The target was a DUF2604 domain-containing protein from Alphaproteobacteria.

Target sequence: MSDKSNHKKGDDHGDGGDKKVDLTLVVSSTEVTVKAKLEDTLLEVAEIALKKSENLGRPVADWVLRKEDGEELDLSRTVASYGFNDGDLLSLALKAGVAG

Starting nanobody, numbered sequentially along the chain: QVQLQESGGGLVQAGGSLRLSCAASGSIDNIFIEGWYRQAPGKQRELVAAIGFRGSTFYANSVKGRFTISRDNAANTVYLQMNSLKPEDTAVYYCNVKELLEDDSLYSYWGQGTQVTVSS

Predicted complex (target, then binder):
């Protein structure tokens, strides 16, 4: 590994930490794409999507992330744990009773 | 070269408390998310608590109401106050800071970890 842009602690030898999946998130009515590292959690995915869609007025905890089938996703779990495929569509919407 | 160092782990009885600290040895520009992860033997690393973009806090459901994350900017230190500890909280706890890069990707800094053991 001679790539200086991949600077990590210790003797990192380029394991699965660099693998990504492309996710499409509909944030309310705005569609954004997130290149999500498999090692990251869905918190990172949600925060990037909120930033990219300019939904900056409410904290991430006020939002619910769901798969197309309606399954609510746990932001504390890793992207890898859900087994996404490139181009999978997710929705990110404000919780009921959080008016905006 | 920024390094993160955790401290405050140890052995504690169920119902007890510990306070973890994560000190950074330098400055990180454009901090996007910072927080605590944990990993028990044979399990995947999981998020425990985080301070997200613009300073809001997030907690995993398993620790909500028992753990509190906070930051002391002057000390360049992030804390995890862990109350009402349970044996299932036993794990190595890792500090993590994510920097937002110009291409909107995240770069992670990780600490070496501190062991927390909760006995009953």
């Amino acid at each position: 590994m001679s790539d200086k842009s991949n600077h990590k602690k210790g003797d990192d030898h380029g394991d699965g930490g660099d693998k990504k999946v492309d996710l499409t998130l509909v944030v309310s009515s705005t569609e954004v794409t997130v290149k999500a590292k498999l090692e990251d959690t869905l918190l990172e995915v949600a925060e990037i999507a909120l930033k990219k869609s300019e939904n900056l007025g409410r904290p991430v905890a006020d939002w619910v992330l769901r798969k197309e089938d309606g399954e609510e996703l746990d932001l504390s779990r890793t992207v890898a744990s859900y087994g996404f495929n490139d181009g999978d569509l997710l929705s990110l919407a404000l919780k009921a009773g959080v008016a905006g | 070269q920024v390094q993160l160092q955790e401290s405050g782990g140890g052995l504690v009885q169920a119902g007890g408390s510990l306070r973890l600290s994560c000190a950074a040895s330098g400055s990180i520009d454009n901090i996007f998310i910072e927080g605590w992860y944990r990993q028990a033997p044979g399990k995947q690393r999981e998020l425990v608590a985080a301070i997200g973009f613009r300073g809001s806090t997030f907690y995993a459901n398993s620790v909500k109401g028992r753990f509190t994350i906070s930051r002391d900017n002057a000390a360049n230190t992030v804390y995890l106050q862990m109350n009402s500890l349970k044996p299932e909280d036993t794990a190595v706890y890792y500090c993590n800071v994510k920097e937002l890069l110009e291409d909107d990707s995240l770069y992670s800094y990780w600490g070496q970890g501190t062991q927390v053991t909760v006995s009953s």

All structures and binding effects described here were predicted by computation, not measured in experiments.

## Design 1: positions 32, 100 and 104

Changing the binder's phenylalanine 32 to isoleucine, leucine 100 to arginine and aspartate 104 to leucine put this design far behind its parent, the starting nanobody, in the prediction. Phe32 in CDR1 had rested against Glu47, Ile48 and Lys51 on a target helix, with Leu100 in CDR3 also touching that lysine. The variant could not be placed reliably, so repulsion between Arg100 and the lysine remained only a possible explanation.

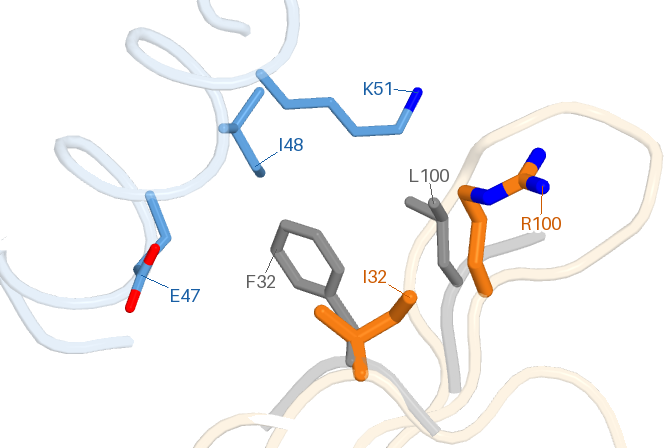
Phenylalanine 32 to isoleucine and leucine 100 to arginine, overlaid on the parent's pose, with old side chains gray, new ones orange and target Glu47, Ile48 and Lys51 blue. Throughout, dashed lines are the polar contacts of just the one model drawn; the discussion ignores those that don't recur across predictions.

## Design 2: the same positions again

With phenylalanine 32 changed to leucine, leucine 100 to asparagine and aspartate 104 to glutamate, the modelled interface deteriorated sharply. Leu32 kept the ring's partners and Glu104 reached target Lys52, but Asn100 only grazed target Lys51. The smaller side chains at 32 and 100 probably buried less of the helix, including the lysine's hydrocarbon stem.

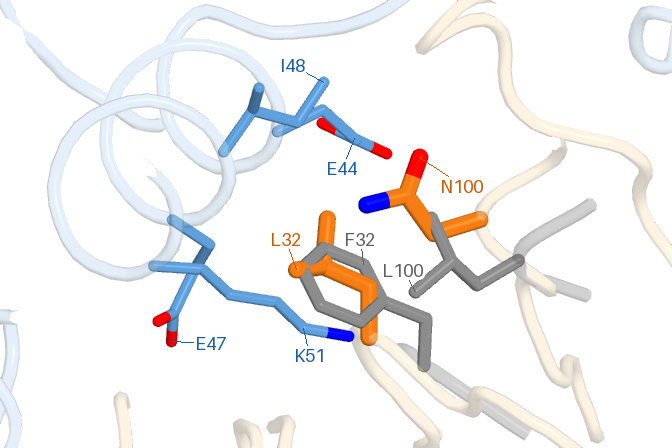
Phenylalanine 32 to leucine and leucine 100 to asparagine, beside target Glu47, Ile48 and Lys51.

## Design 3: positions 104, 106 and 107

Substitutions of aspartate 104 to valine, leucine 106 to isoleucine and tyrosine 107 to asparagine came out far behind in the prediction. Ile106 preserved a backbone hydrogen bond to target Lys37 but lost the packing against target Glu44, perhaps because isoleucine branches closer to the backbone. Asn107 gave up the tyrosine's contacts with target His7 and Lys8, and the binder shifted.

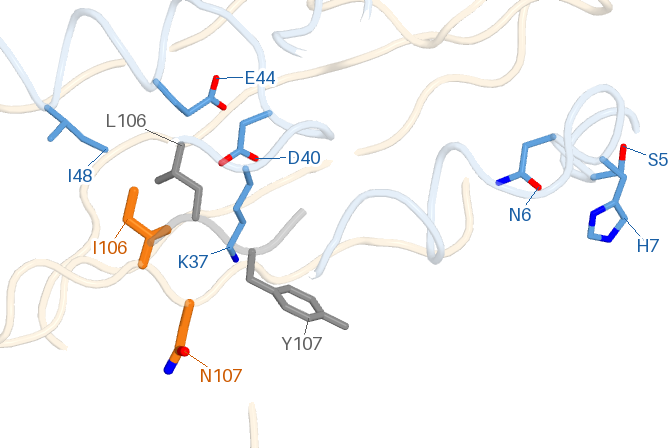
Leucine 106 to isoleucine and tyrosine 107 to asparagine, with target His7, Lys37, Glu44 and Ile48.

## Design 4: positions 52, 54 and 58

When CDR2 was changed from glycine 52 to asparagine, arginine 54 to leucine and phenylalanine 58 to tyrosine, the modelled interface improved. Gly52 had hardly reached target Glu47, whereas Asn52 packed against it and formed a hydrogen bond, as suits an amide beside a carboxylate. In the shifted pose, Leu54 stayed on target Leu56 without the arginine's hydrogen bond, and Tyr58 kept target Leu43 and Leu75 while trading Ser76 for Val60. The new bond and the more hydrophobic packing may both have helped. This design became the parent.

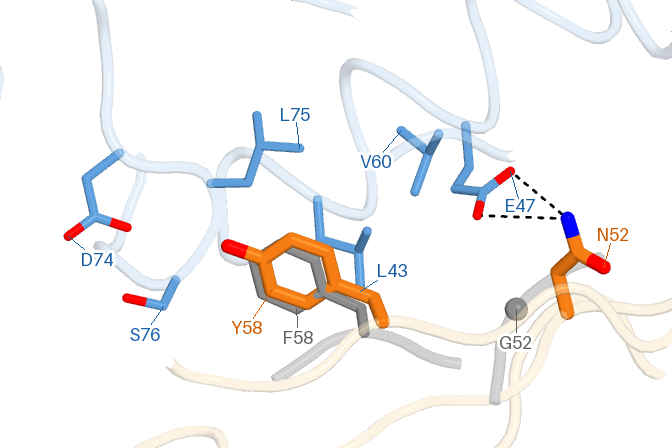
Phenylalanine 58 to tyrosine and glycine 52 to asparagine, with target Leu43, Glu47, Val60 and Leu75.

## Design 5: positions 56, 58 and 107

Taking serine 56 to lysine, tyrosine 58 to glutamine and tyrosine 107 to proline left the design far behind the new parent in the prediction. The binder moved, and these positions let go of their target partners: Pro59, the Leu43, Val60 and Leu75 patch, and Lys4, respectively. Polar glutamine was probably a poor substitute for a ring on that hydrophobic patch.

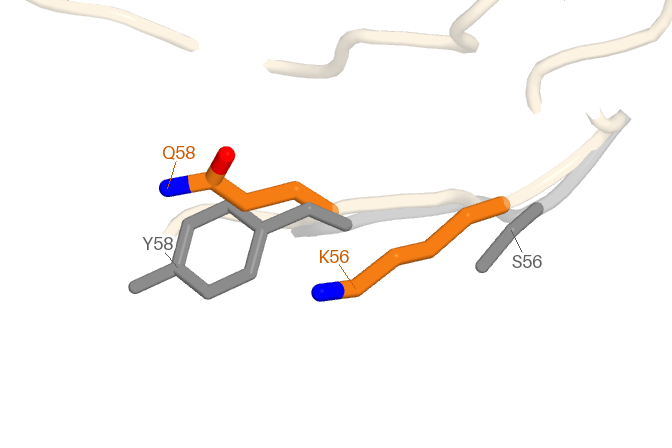
Tyrosine 58 to glutamine and serine 56 to lysine, with the parent overlaid on the new pose and no target residue near enough to draw.

## Design 6: positions 33, 99 and 101

After substitutions of isoleucine 33 to phenylalanine, glutamate 99 to proline and leucine 101 to phenylalanine, the modelled interface deteriorated greatly. Phe33 exchanged target Glu47 for Leu43, Pro99 lost a salt bridge to target Lys4, and position 101 still had no lasting partner. Proline restricts the backbone, so it may also have distorted CDR3.

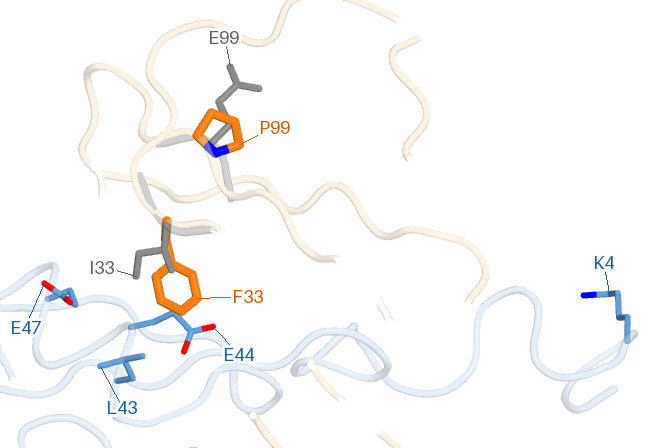
Isoleucine 33 to phenylalanine and glutamate 99 to proline, with target Lys4, Leu43, Glu44 and Glu47.

## Design 7: positions 52, 58 and 107

This design changed asparagine 52 to phenylalanine, tyrosine 58 to leucine and tyrosine 107 to methionine, and came out far behind in the prediction. No dependable pose emerged to show why. Chemically, the Phe52 side chain could not replace the hydrogen bond to target Glu47, and Leu58 offered less surface than a ring.

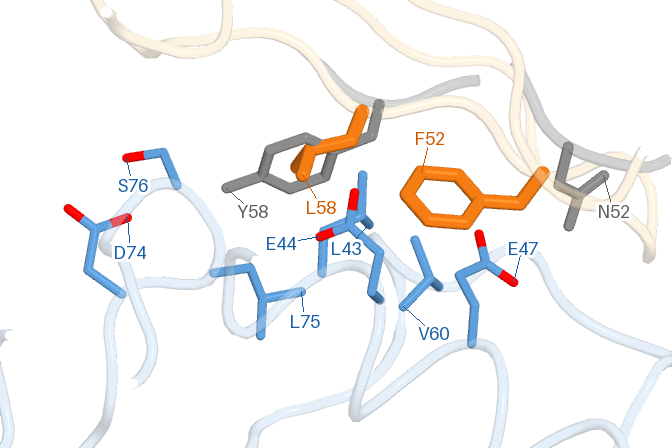
Tyrosine 58 to leucine and asparagine 52 to phenylalanine, overlaid on the parent's pose near target Leu43, Glu47, Val60 and Leu75.

## Design 8: positions 32, 50 and 107

Changing phenylalanine 32 to glutamate, alanine 50 to tryptophan and tyrosine 107 to asparagine made the modelled interface deteriorate severely. Glu32 formed a salt bridge with target Lys51, and Trp50 covered target Leu43, Glu44 and Glu47. However, the pose shifted, and binder Ile33, Leu47 and Phe53 all lost contacts. The bulky tryptophan may have pushed its neighbours out of place.

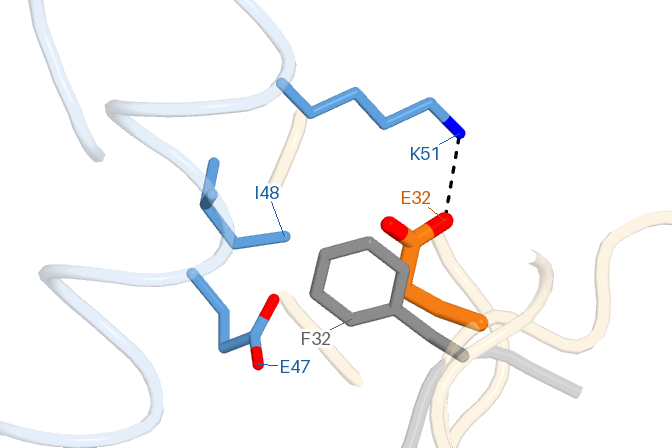
Phenylalanine 32 to glutamate, beside target Glu47, Ile48 and Lys51.

## Design 9: positions 58, 106 and 107

The combination of tyrosine 58 to glutamine, leucine 106 to glycine and tyrosine 107 to phenylalanine finished far behind in the prediction. Gln58 retained only Leu43 of the target's hydrophobic patch, while Gly106 lost the packing on target Glu44 and Ile48 and the hydrogen bond to Lys37. New salt bridges in the shifted pose apparently could not compensate.

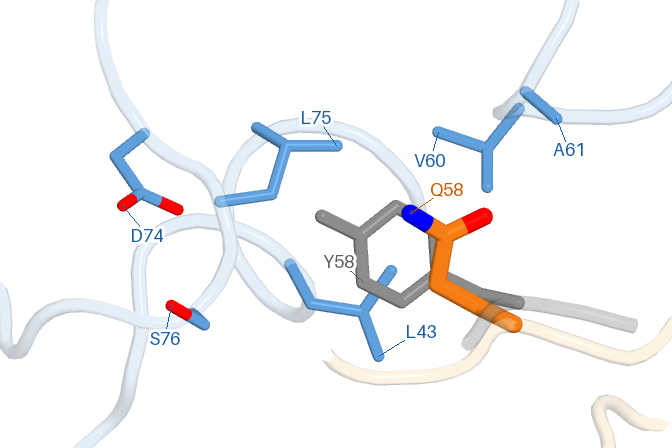
Tyrosine 58 to glutamine, near target Leu43, Val60 and Leu75.

## Design 10: positions 28, 53 and 105

With isoleucine 28 changed to leucine, phenylalanine 53 to tyrosine and serine 105 to threonine, the design came out ahead in the prediction. Thr105, a methyl group larger than serine, gained packing on target Lys35. Tyr53 kept target Lys51 but left Leu56, and Leu28 stayed out of contact. Elsewhere, binder Ile33 traded target Glu44 for Leu43. The threonine was a plausible contributor, although it was never tested alone. All three substitutions were carried forward.

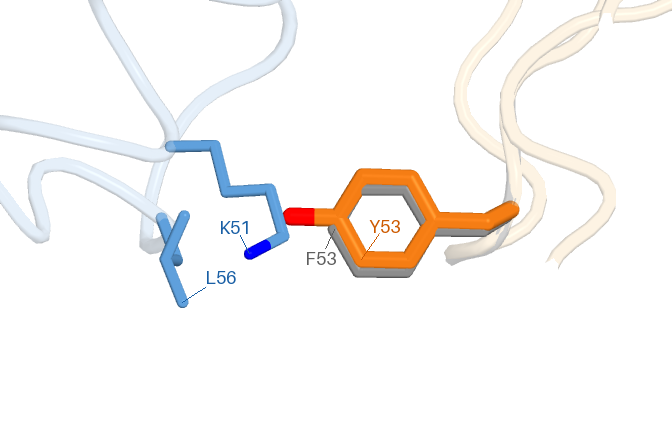
Phenylalanine 53 to tyrosine, with target Lys51 and Leu56.

## Design 11: back to 52, 58 and 107

Reverting asparagine 52 to glycine and tyrosine 58 to phenylalanine, along with changing tyrosine 107 to serine, made the modelled interface deteriorate. The hydrogen bond to target Glu47 and the contact with target Val60 both disappeared. Because position 107 only brushed target Lys37 before and after, the result suggested that Asn52, Tyr58 or both had been useful.

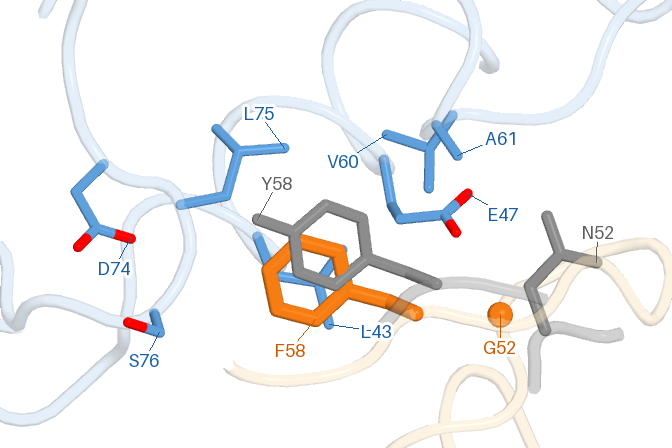
Tyrosine 58 to phenylalanine and asparagine 52 to glycine, with target Leu43, Glu47, Val60 and Leu75.

## Design 12: positions 53, 105 and 106

Substitutions of tyrosine 53 to lysine, threonine 105 to phenylalanine and leucine 106 to proline came out behind in the prediction. Lys53 lost touch with target Lys51, possibly through charge repulsion. Pro106 kept the backbone hydrogen bond but no longer packed on target Glu44. Phe105 spread across target Lys20, Lys35 and Lys37, seemingly without repaying those losses.

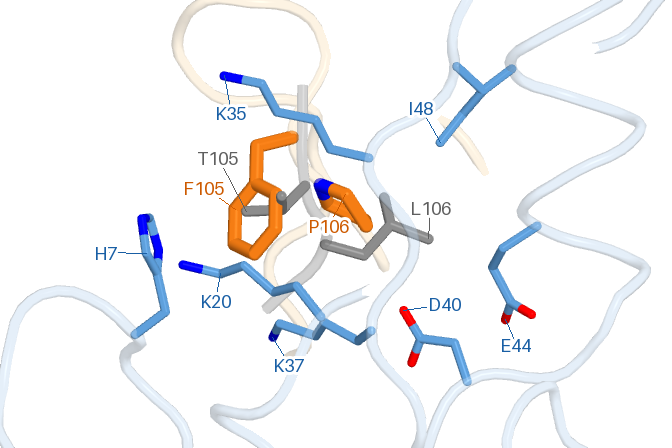
Leucine 106 to proline and threonine 105 to phenylalanine, with target Lys20, Lys35, Lys37, Glu44 and Ile48.

## Design 13: positions 53, 102 and 107

Changing tyrosine 53 to phenylalanine, glutamate 102 to aspartate and tyrosine 107 to leucine left the design about level in the prediction, and the parent was retained. Phe53 still lay against target Lys51, suggesting that the hydroxyl mattered little. Neither Asp102 nor Leu107 held a steady contact, and gains and losses elsewhere in CDR3 appeared to cancel.

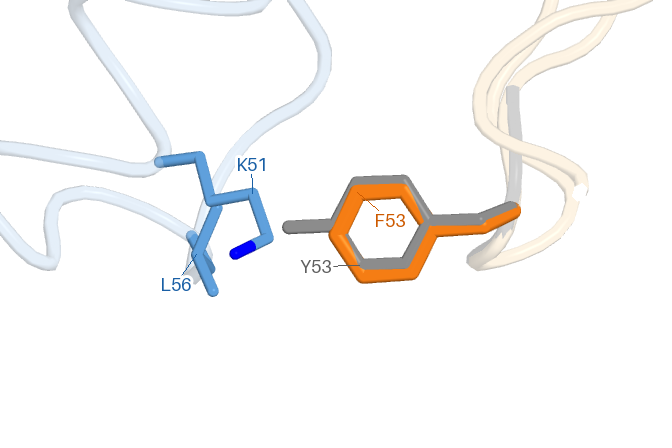
Tyrosine 53 to phenylalanine, with target Lys51 and Leu56.

## Design 14: positions 52, 56 and 105

On going from asparagine 52 to arginine, serine 56 to tyrosine and threonine 105 to tyrosine, the modelled interface deteriorated steeply. Arg52 formed a salt bridge with target Glu47, and both it and Tyr56 hydrogen-bonded to the target backbone between Leu56 and Arg58. These attractive contacts did not explain the result. The pose shifted and Tyr105 left target Lys35, so accommodating the larger residues may have spoiled the overall fit.

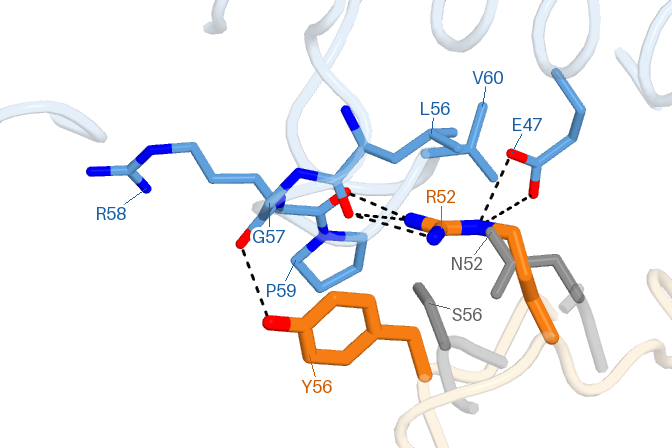
Asparagine 52 to arginine and serine 56 to tyrosine, with target Glu47 and Leu56 through Val60.

## Design 15: positions 32, 56 and 104

A design that took phenylalanine 32 to glutamate, serine 56 to isoleucine and aspartate 104 to tryptophan fell behind in the prediction. Glu32 paired with target Lys51 but lost Glu47 and Ile48 on the same helix. Ile56 added target Gly57, and Trp104 replaced a salt bridge to target Lys52 with packing. A charge pair at 32 again seemed a poor exchange for the ring.

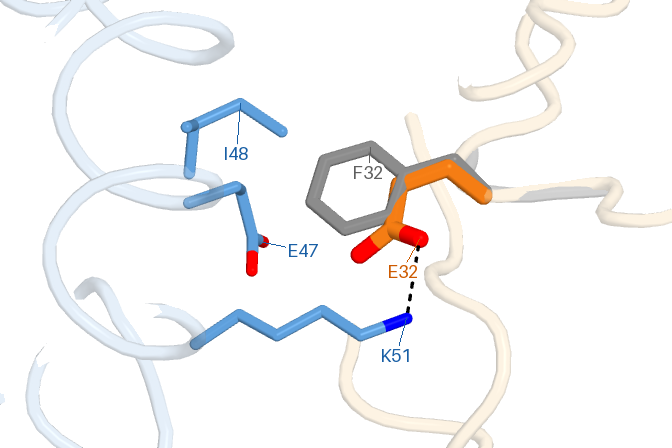
Phenylalanine 32 to glutamate, near target Glu47, Ile48 and Lys51.

## Design 16: positions 53, 58 and 106

Together, tyrosine 53 to asparagine, tyrosine 58 to lysine and leucine 106 to valine came out far behind in the prediction. The binder's placement was too uncertain to assign contacts. Possible costs included putting a charge by the target's hydrophobic patch and shortening the side chain that had reached target Glu44 and Ile48.

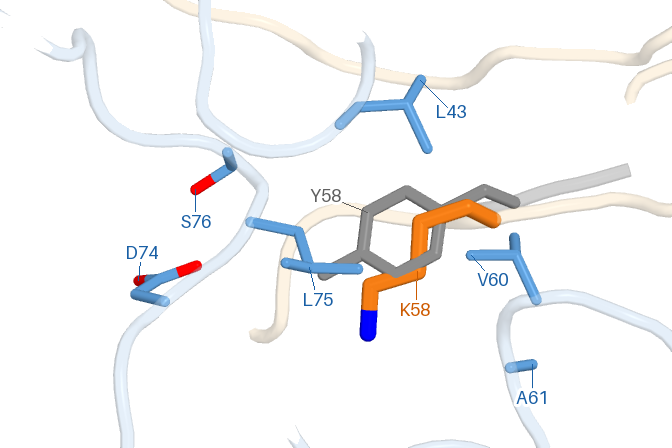
Tyrosine 58 to lysine, with target Leu43, Val60 and Leu75.

## Design 17: positions 32, 103 and 107

With phenylalanine 32 changed to asparagine, aspartate 103 to glutamate and tyrosine 107 to glutamate, the modelled interface deteriorated greatly. Asn32 lost its hold on the helix, while binder Tyr53 and Thr105 parted from target Lys51 and Lys35. Positions 103 and 107 had little contact either way, making the missing ring the likeliest cause.

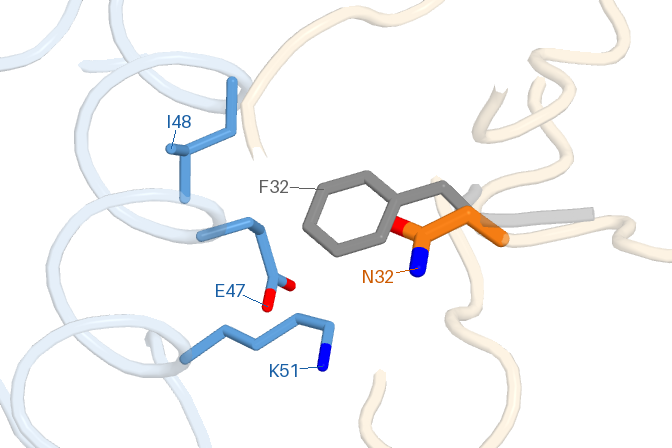
Phenylalanine 32 to asparagine, with target Glu47, Ile48 and Lys51.

## Design 18: positions 104, 107 and 108

Substitutions of aspartate 104 to glycine, tyrosine 107 to leucine and serine 108 to glycine improved the modelled interface. Their own contacts did not explain this, since Gly104 gave up a salt bridge to target Lys52 and the others made little or no contact. Elsewhere, binder Ile33 gained target Glu44 and binder Leu100 gained target Ile48. The flexible glycines may have let CDR3 settle against the helix. This design became the parent.

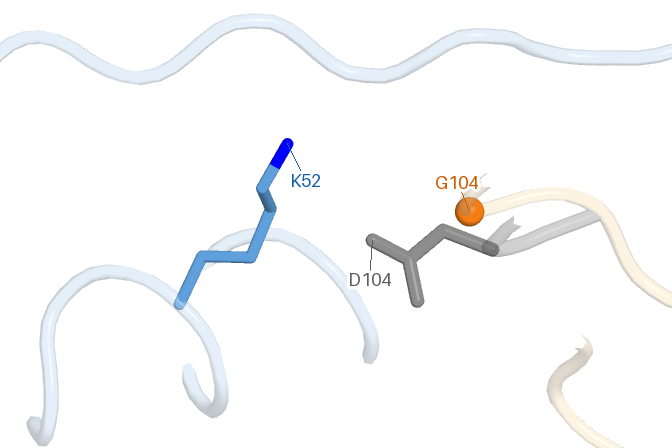
Aspartate 104 to glycine, with target Lys52.

## Design 19: positions 32, 52 and 53

Changing phenylalanine 32 to glycine, asparagine 52 to arginine and tyrosine 53 to glutamate put the design far behind in the prediction. It yielded no trustworthy pose. The substitutions removed the rings that had lain against target Lys51 and the amide bonded to target Glu47, which probably undermined the fit along the helix.

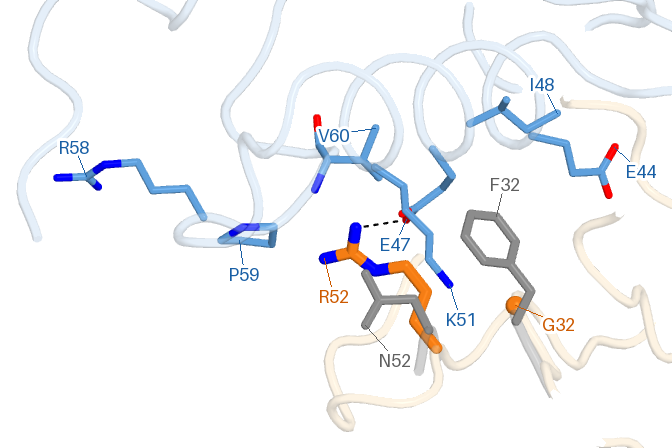
Asparagine 52 to arginine and phenylalanine 32 to glycine, with target Glu47, Ile48, Lys51 and Arg58.

## What the predictions favored

Design 18 was the best overall, coming out far ahead of the starting nanobody with a confidently predicted interface. It carried Asn52, Leu54 and Tyr58 from design 4, Leu28, Tyr53 and Thr105 from design 10, and its own Gly104, Leu107 and Gly108.

Final sequence: QVQLQESGGGLVQAGGSLRLSCAASGSLDNIFIEGWYRQAPGKQRELVAAINYLGSTYYANSVKGRFTISRDNAANTVYLQMNSLKPEDTAVYYCNVKELLEDGTLLGYWGQGTQVTVSS

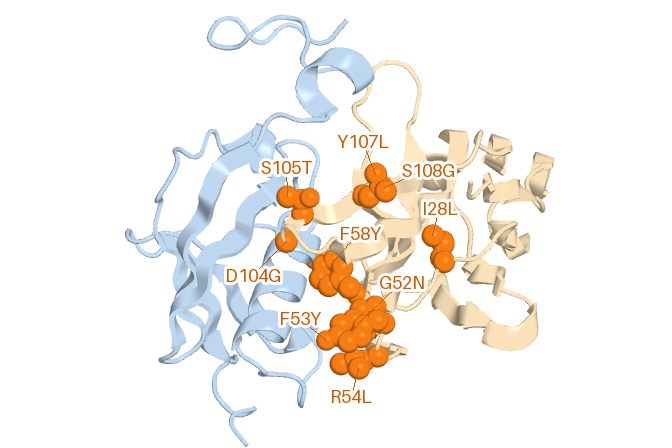
The final complex, with the target pale blue, the binder pale orange and side chains that differ from the start as orange spheres.

The predictions favored a binder that covered the target helix from Leu43 to Lys51 with nonpolar side chains: an aromatic Phe32, with aliphatic Ile33, Leu100 and Leu106, the last also hydrogen-bonded through its backbone to target Lys37. Either phenylalanine or tyrosine served at binder position 53. The helix's acidic residues took polar partners, with binder Tyr37 and Lys98 engaging target Glu44 and the compact amide of binder Asn52 engaging target Glu47.

Alongside, the favored binder placed an aromatic Tyr58 over target Leu43, Val60 and Leu75. Its Leu54 and small Ser56 rested on target Leu56 and Pro59, and its Thr105 met target Lys20 and Lys35.

Because substitutions always came in groups, preferences at single positions remained inferences. Within that limit, the predictions disfavored removing the rings at binder positions 32 and 58, replacing Leu100 or Leu106, and introducing bulky residues at 50, 52 or 56. They generally favored preserving the packing on the helix and hydrophobic patch over adding salt bridges at its expense.